Client: The target is a phage tail assembly protein from Rhizobium leguminosarum: MITYQLSKPVEHGGHTYQNLSFRAPETGDLIAAEQFKGQISQTVAMLAMMSDVPLPAFKRVPLRELYQIMELTKDFLGNALATTGD

The starting binder is an antibody Fv: VH: QVQLQQPGAELVQPGTSVRLSCKASGYTESIPLAHWVKQRPGQGLEWIGEILIVKGFTNYNEKFKTKATLTVDKSSSTAYMQLSSLTSEDSAVYYCTRNRTDAWFFYYWGQGTLVTVSA VL: DIQMTQSPASLSASVGETVTITCRASGNIDDELAWYQQKQGKSPQLLVYNANNLADGVPSRFSGSESGTQYSLKINSLQPEDFGSYYCQHYDNGPSTFGSGTKLELK

Co-folded model of the target and the binder:
Amino acid sequence: MITYQLSKPVEHGGHTYQNLSFRAPETGDLIAAEQFKGQISQTVAMLAMMSDVPLPAFKRVPLRELYQIMELTKDFLGNALATTGD
Amino acid sequence: QVQLQQPGAELVQPGTSVRLSCKASGYTESIPLAHWVKQRPGQGLEWIGEILIVKGFTNYNEKFKTKATLTVDKSSSTAYMQLSSLTSEDSAVYYCTRNRTDAWFFYYWGQGTLVTVSA
Amino acid sequence: DIQMTQSPASLSASVGETVTITCRASGNIDDELAWYQQKQGKSPQLLVYNANNLADGVPSRFSGSESGTQYSLKINSLQPEDFGSYYCQHYDNGPSTFGSGTKLELK
Repeated sequence: MITYQLSKPVEHGGHTYQNLSFRAPETGDLIAAEQFKGQISQTVAMLAMMSDVPLPAFKRVPLRELYQIMELTKDFLGNALATTGD
Repeated sequence: QVQLQQPGAELVQPGTSVRLSCKASGYTESIPLAHWVKQRPGQGLEWIGEILIVKGFTNYNEKFKTKATLTVDKSSSTAYMQLSSLTSEDSAVYYCTRNRTDAWFFYYWGQGTLVTVSA
Repeated sequence: DIQMTQSPASLSASVGETVTITCRASGNIDDELAWYQQKQGKSPQLLVYNANNLADGVPSRFSGSESGTQYSLKINSLQPEDFGSYYCQHYDNGPSTFGSGTKLELK
């Protein structure tokens, strides 16, 4: 588990999210993420599933903090998000 | 002060490709996301796509997915867009734009590159 | 995919008037909407972010608001420098969409 605390809470559907916990990704996460068009959208979907945060809530995470989360989880996401053209 | 530097104009022939550049300077923090926007004369703004500078990950507007290819050179802080198979419909001003580190909206804008596809 | 329907396409007004430009989103976008001003021959410039926050240096005669999926830009007491084009934009950490624009012209 990798943990990250958002600088400000994100609210969605009557729930508040601030302390995020990311599990290692599973094959089901990768398959579900493939329905999204584009690498950035797939990455966001993966992180939302790994943290059990609804995608609409996770989309409210500031760009700066998304970048920090991607760096923290890079060992989890290494081969999971392989792209064409590599 | 952040500045995005684009060449002013490109004159190109139909059926060829052109690569547009956007060099960023004045950053005090990494700005992870670059966008490209098309504007034909007298027309509105169309988002082409975006690229994560550090990872090279992209999202494209489906309309432009076969027209445009986004790349980056991290060492020079330069984002690139290649437009392929040029037609007169590609004649437009192309802006590069970037977010602030704390936001997803387009804060920093280049001056735009006027691409003219001549017959 | 979120679509932005912007109205009106054009608007004629006199200096000193108050005008309102609207955008309607095809789905729930919460506060993930920006407004941009583009003067003739210039790059777009950010006016409003997160639906109702003024960007740095933007005069207080500009204001943004939201109601459901409808978003409005209001310009009180128009000044000569306010004429030009205005665009809304839905943004998030995925694909982005601009409205079709509103050309604000001097009557």

Where do they meet?

Consultant: At a mostly helical site, around target residues Lys37 to Val44 and Lys59 to Glu71. Target residues have no prefix, while H: and L: mark the binder's heavy and light chains, each numbered sequentially rather than by an antibody scheme. All structures and binding effects here are computed, so experiments might show something different.

Client: Is the variant with H:L52V and H:A103F a stronger or a weaker candidate?

Consultant: Weaker, by prediction. H:Leu52 rests against Ile40, and H:Ala103 only grazes Leu63. The variant has no reliable pose, so lost packing at one position and crowding at the other are only possibilities.

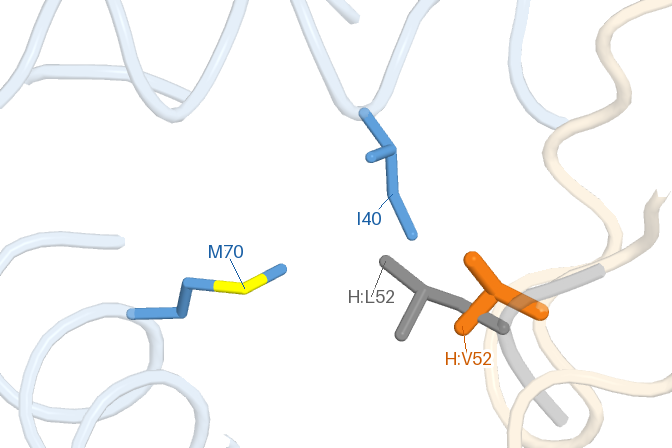
H:L52V near Ile40 and Met70, with the old side chain gray, the new one orange and target residues blue. The close-ups each come from a single predicted structure, whose polar contacts are dashed; the description keeps to bonds found in a majority of the models.

Client: Compare H:G56S plus L:N93L with the baseline, our best design so far. Which binds more tightly?

Consultant: Neither; they are predicted to be equivalent. H:Ser56 skims Gln39 as glycine does. L:Leu93 keeps the contacts with Val44 and Lys59, adding packing and a backbone hydrogen bond to Ser41. Other contacts appear, including a salt bridge from L:Glu32 to Lys59, without evident benefit.

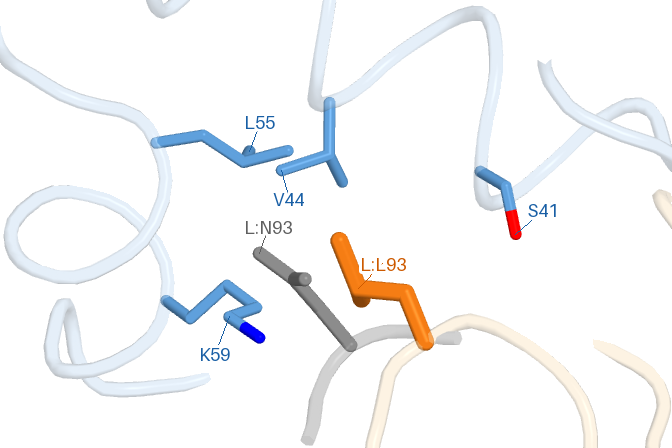
L:N93L near Ser41, Val44 and Lys59, with the old binder laid onto the new pose.

Client: Where does H:E50L with L:N93Q stand?

Consultant: Behind the baseline in predicted binding. H:Glu50 lies against Ile40, and L:Asn93 against Val44 and Lys59. Leucine might seem a natural partner for Ile40, but the variant cannot be placed with confidence, and neither substitution can be blamed alone.

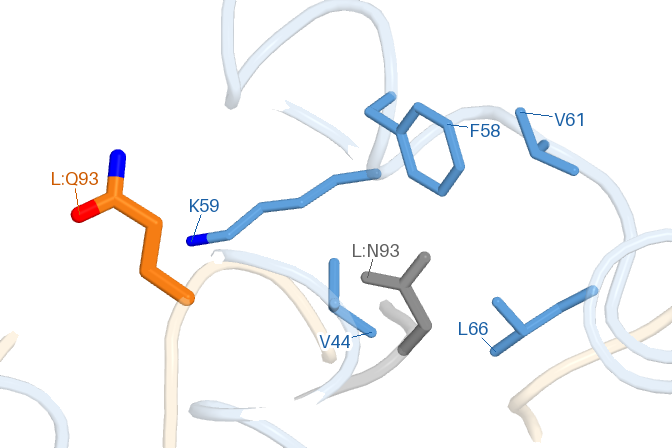
L:N93Q near Val44 and Lys59, with the variant laid onto the earlier pose.

Client: After H:N59G, does the binder bind more or less avidly?

Consultant: Less avidly, the predictions suggest. H:Asn59 fits against Gly38 and Ile40, and hydrogen-bonds to Ser41 and the backbones of Ile40 and Ser41. Glycine has no side chain to do this, which probably explains why no dependable pose emerges.

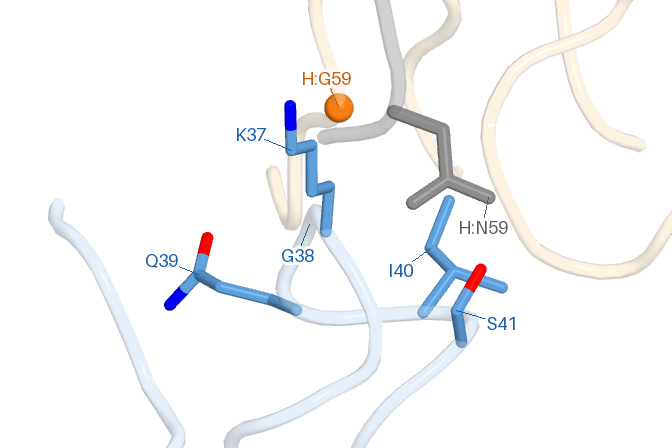
H:N59G beside Gly38, Ile40 and Ser41.

Client: True or false: H:G56L with H:T58V costs some binding.

Consultant: True, a loss is predicted, and the pose becomes uncertain. In the baseline, H:Gly56 hardly reaches Gln39, while H:Thr58 hydrogen-bonds to it through the backbone. Valine could make the same bonds, so the pair may instead disturb the loop's shape.

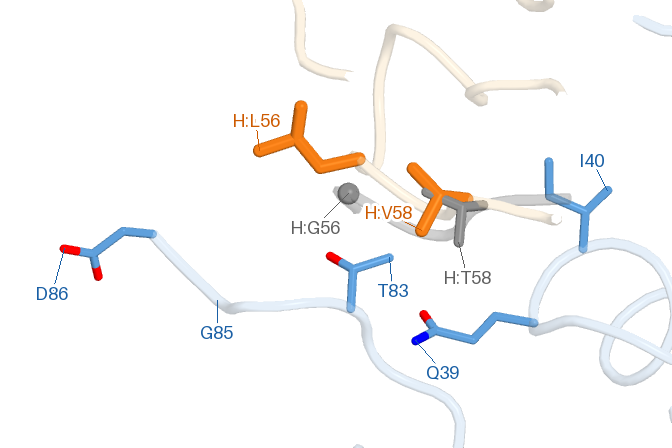
H:T58V and H:G56L near Gln39 and Ile40.

Client: Does L:D30E make a stronger or a weaker candidate?

Consultant: Neither; computed binding is equivalent. The salt bridge from L:Asp30 to Arg60 gives way to glancing contact with His12 and Arg60, and H:Asn59 loses its bond to the Ile40 backbone. That salt bridge seems dispensable.

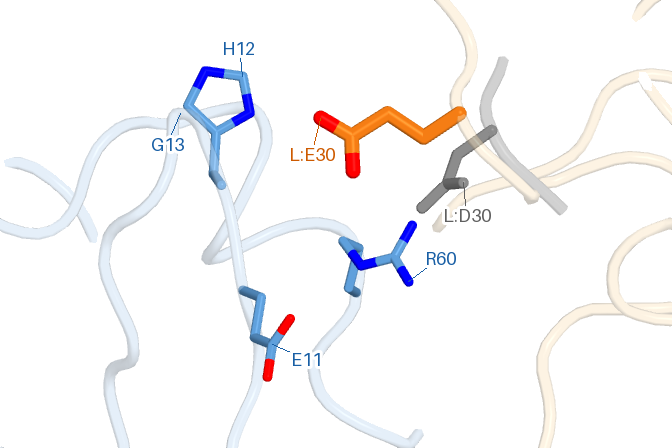
L:D30E near His12 and Arg60.

Client: Which binds more tightly, H:N99M with L:G94L or the baseline?

Consultant: The baseline, as modelled. H:Asn99 sits against Leu63, and L:Gly94 just brushes Ser41. The larger replacements may not fit, but without a trustworthy pose the cause stays open.

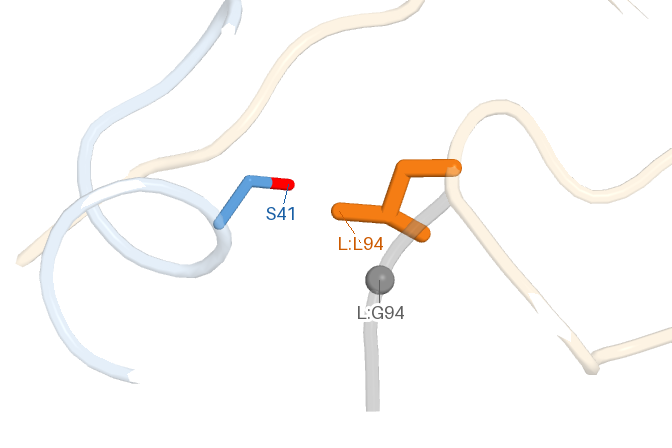
L:G94L near Ser41, with the variant laid onto the earlier pose.

Client: Where does H:F57T stand against the baseline?

Consultant: Behind it in predicted binding, with no clear pose. H:Phe57 leans on Gln39, and threonine, being short, polar and branched near the backbone, probably covers that surface poorly.

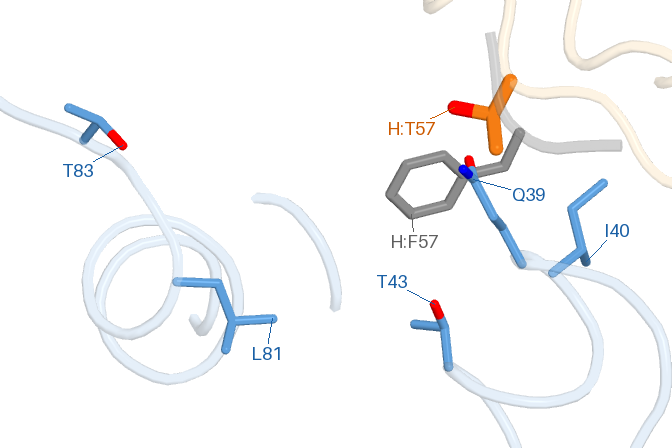
H:F57T near Gln39, Ile40 and Thr43.

Client: After H:K55F and H:T101E, is binding more or less avid?

Consultant: More avid, by prediction, and both enter the baseline. H:Lys55 contacts only Met70, whereas H:Phe55 spreads across Tyr67, Met70 and Glu71. H:Glu101 keeps threonine's backbone hydrogen bond with Arg64 and adds packing and a salt bridge there. Aromatic coverage and charge pairing could each help.

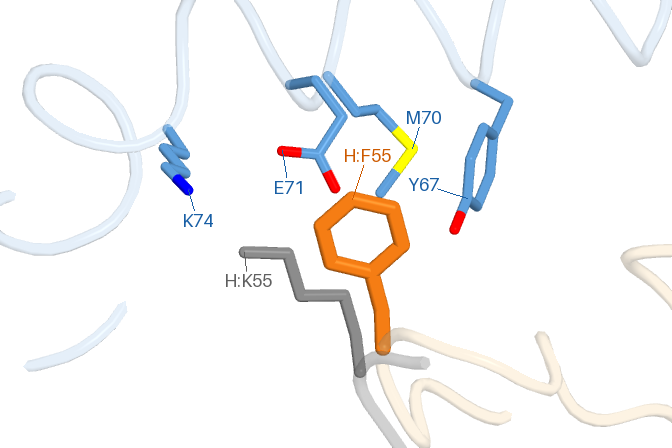
H:K55F beside Tyr67, Met70 and Glu71.

Client: True or false: H:T58Y with L:N93R costs some binding.

Consultant: True, modelled binding falls. H:Thr58 now hydrogen-bonds to Gln39 and Ile40. Tyrosine lies against Gln39 but keeps only the bond to its backbone. L:Arg93 gives up asparagine's Val44 contact and scarcely meets Lys59, perhaps because like charges repel.

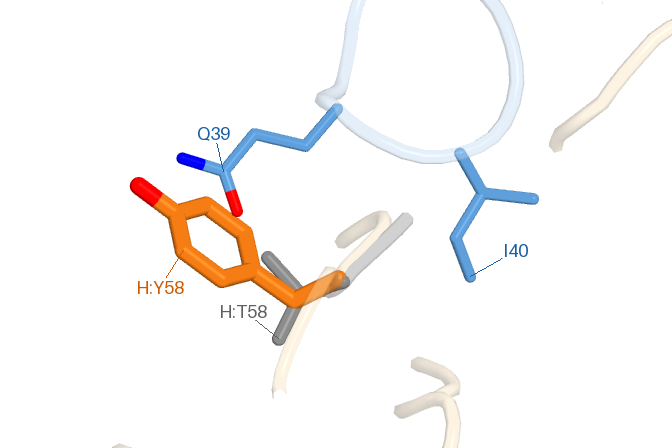
H:T58Y beside Gln39 and Ile40.

Client: Is H:F57L with L:N93V a stronger or a weaker candidate?

Consultant: Stronger, the predictions suggest, so both are carried forward. H:Phe57 touches Gln39, Met70 and Leu81 at this stage, while leucine settles against Gln39 and Thr43. L:Val93 keeps asparagine's partners, Val44 and Lys59, with a nonpolar surface that may suit them better. The credit cannot be divided.

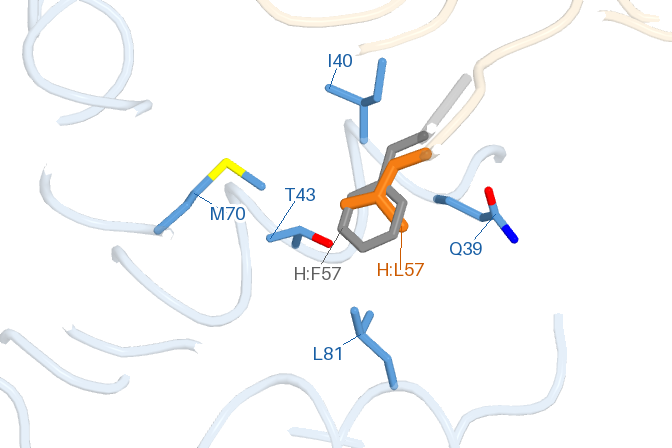
H:F57L among Gln39, Thr43, Met70 and Leu81.

Client: Compare H:F55L with the baseline. Which binds more tightly?

Consultant: The baseline, by a wide predicted margin. Leucine keeps Met70 but loses Tyr67 and Glu71, and H:Pro32 and H:Leu52 also lose hold of Tyr67. Hydrophobicity alone appears insufficient: the ring may organize the packing around that tyrosine.

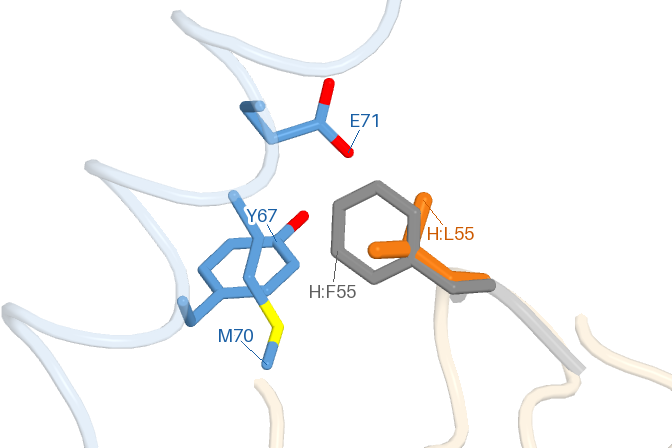
H:F55L beside Tyr67, Met70 and Glu71.

Client: Where does H:P32L stand?

Consultant: Ahead in predicted binding, and it becomes the baseline. Leucine preserves proline's packing and backbone hydrogen bond with Tyr67 while also reaching Leu63 and Arg64. Its longer nonpolar side chain probably fills space along the helix.

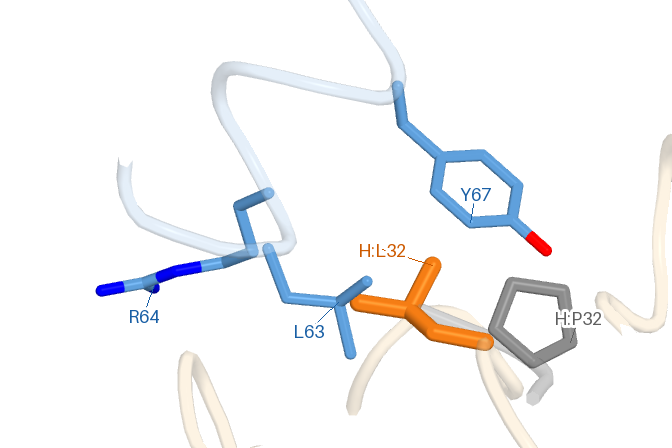
H:P32L beside Leu63, Arg64 and Tyr67.

Client: After H:L32W and H:L57V, is binding more or less avid?

Consultant: Far less avid, as computed. H:Trp32 keeps the backbone bond to Tyr67 but none of leucine's packing, suggesting it is too bulky. H:Val57 stays on Gln39 and trades Thr43 for Ile40, while H:Asp102 loses Pro62 and Leu63. Either substitution could be responsible.

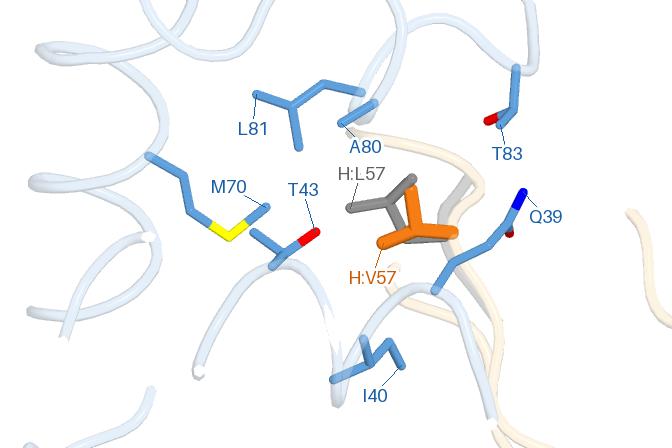
H:L57V near Gln39, Ile40 and Thr43.

Client: True or false: H:I53T with L:D30E costs some binding.

Consultant: False; binding is expected to hold. Either residue at H:53 hydrogen-bonds to Tyr67 through its backbone. L:Asp30 now only grazes Arg60, and glutamate forms a salt bridge there, to no clear advantage.

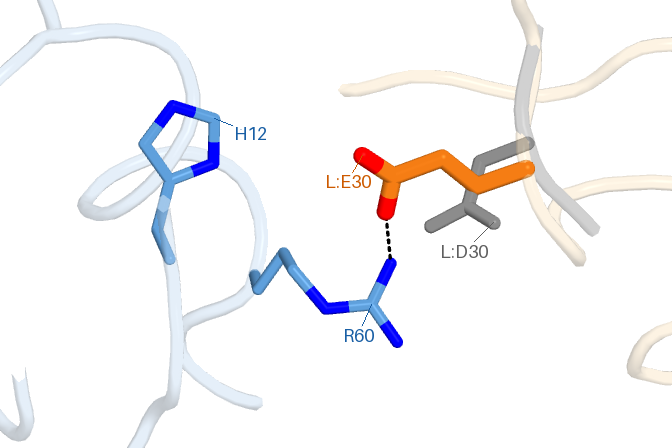
L:D30E near His12 and Arg60.

Client: Is H:S30N with L:D30E a stronger or a weaker candidate?

Consultant: Neither, by prediction. H:Ser30 has no lasting contact, whereas asparagine hydrogen-bonds to Arg64, and L:Glu30 again pairs with Arg60. These polar contacts may merely repay the cost of displacing water.

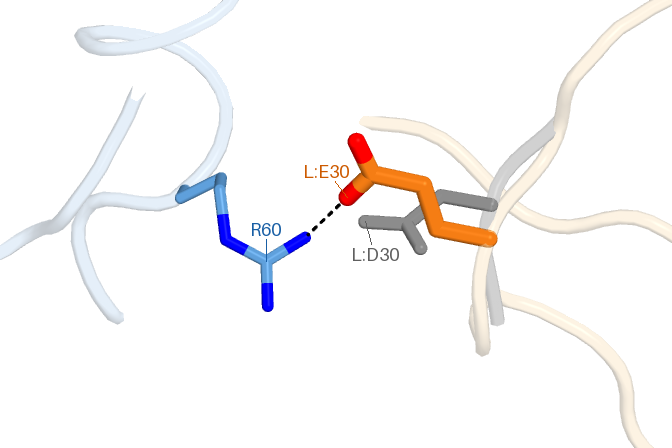
L:D30E beside Arg60.

Client: Which binds more tightly, H:S30N with L:N53T or the baseline?

Consultant: They look equivalent in the predictions. H:Asn30 again adds its bond to Arg64, and neither asparagine nor threonine at L:53 engages the target consistently.

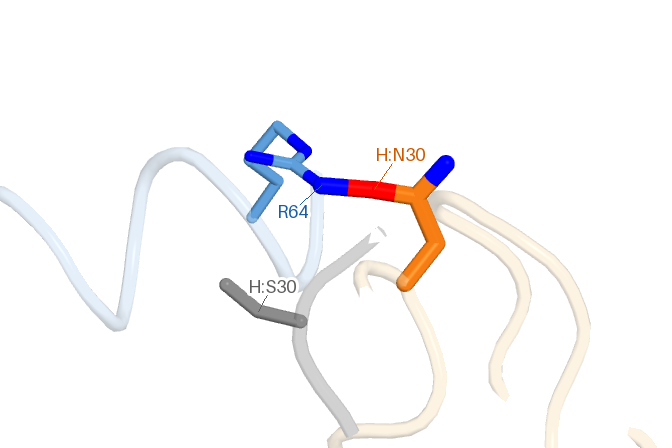
H:S30N beside Arg64.

Client: Where does H:I53T alone stand?

Consultant: Level with the baseline in modelled binding. The hydrogen bond to Tyr67 persists, and because it comes from the binder's backbone, this side-chain swap probably matters little.

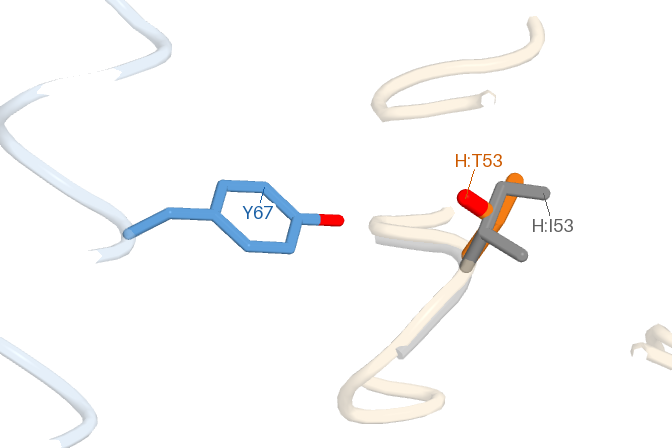
H:I53T beside Tyr67.

Client: Which design is best overall?

Consultant: The one carrying H:P32L, H:K55F, H:F57L, H:T101E and L:N93V. It has a confidently modelled interface and is predicted to bind far better than the start: VH: QVQLQQPGAELVQPGTSVRLSCKASGYTESILLAHWVKQRPGQGLEWIGEILIVFGLTNYNEKFKTKATLTVDKSSSTAYMQLSSLTSEDSAVYYCTRNREDAWFFYYWGQGTLVTVSA VL: DIQMTQSPASLSASVGETVTITCRASGNIDDELAWYQQKQGKSPQLLVYNANNLADGVPSRFSGSESGTQYSLKINSLQPEDFGSYYCQHYDVGPSTFGSGTKLELK

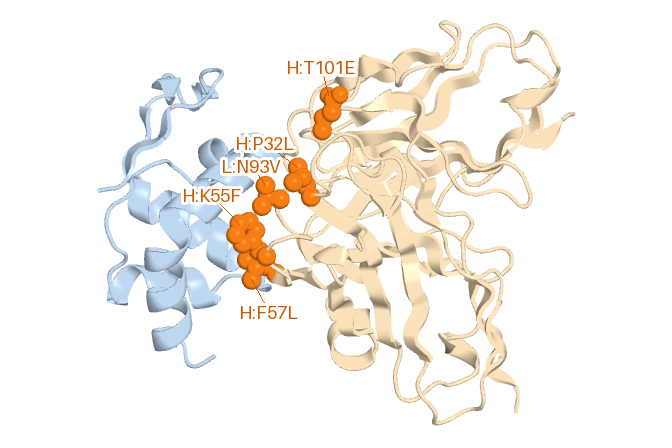
The final complex, with the target pale blue, the binder pale orange and side chains that differ from the start as orange spheres.

Client: What does this target want from a binder?

Consultant: The predictions favor nonpolar coverage of Leu63, Tyr67 and Met70. The clearest evidence is for phenylalanine at H:55 and leucine at H:32, with H:Leu33, H:Leu52, H:Val54 and H:Trp104 completing that surface. Along Gly38 to Ser41, they favor keeping the hydrogen bonds of H:Asn59 and probably H:Thr58.

Leucine at H:57, valine at L:93 and glutamate at H:101 are favored too, though only as members of pairs. Acidic residues seem to suit Arg64 and Lys59, but in the final complex the salt bridges to Arg64 come from H:Glu29 and H:Asp102 rather than H:Glu101, while L:Asp92 pairs with Lys59.

The predictions argue against leucine at H:55, glycine at H:59 and threonine at H:57. Less certainly, since they come in pairs, they disfavor tryptophan at H:32, valine at H:57, replacing H:Thr58, and long polar side chains at L:93. Extra polar contacts from H:30 or L:30 bring no predicted gain.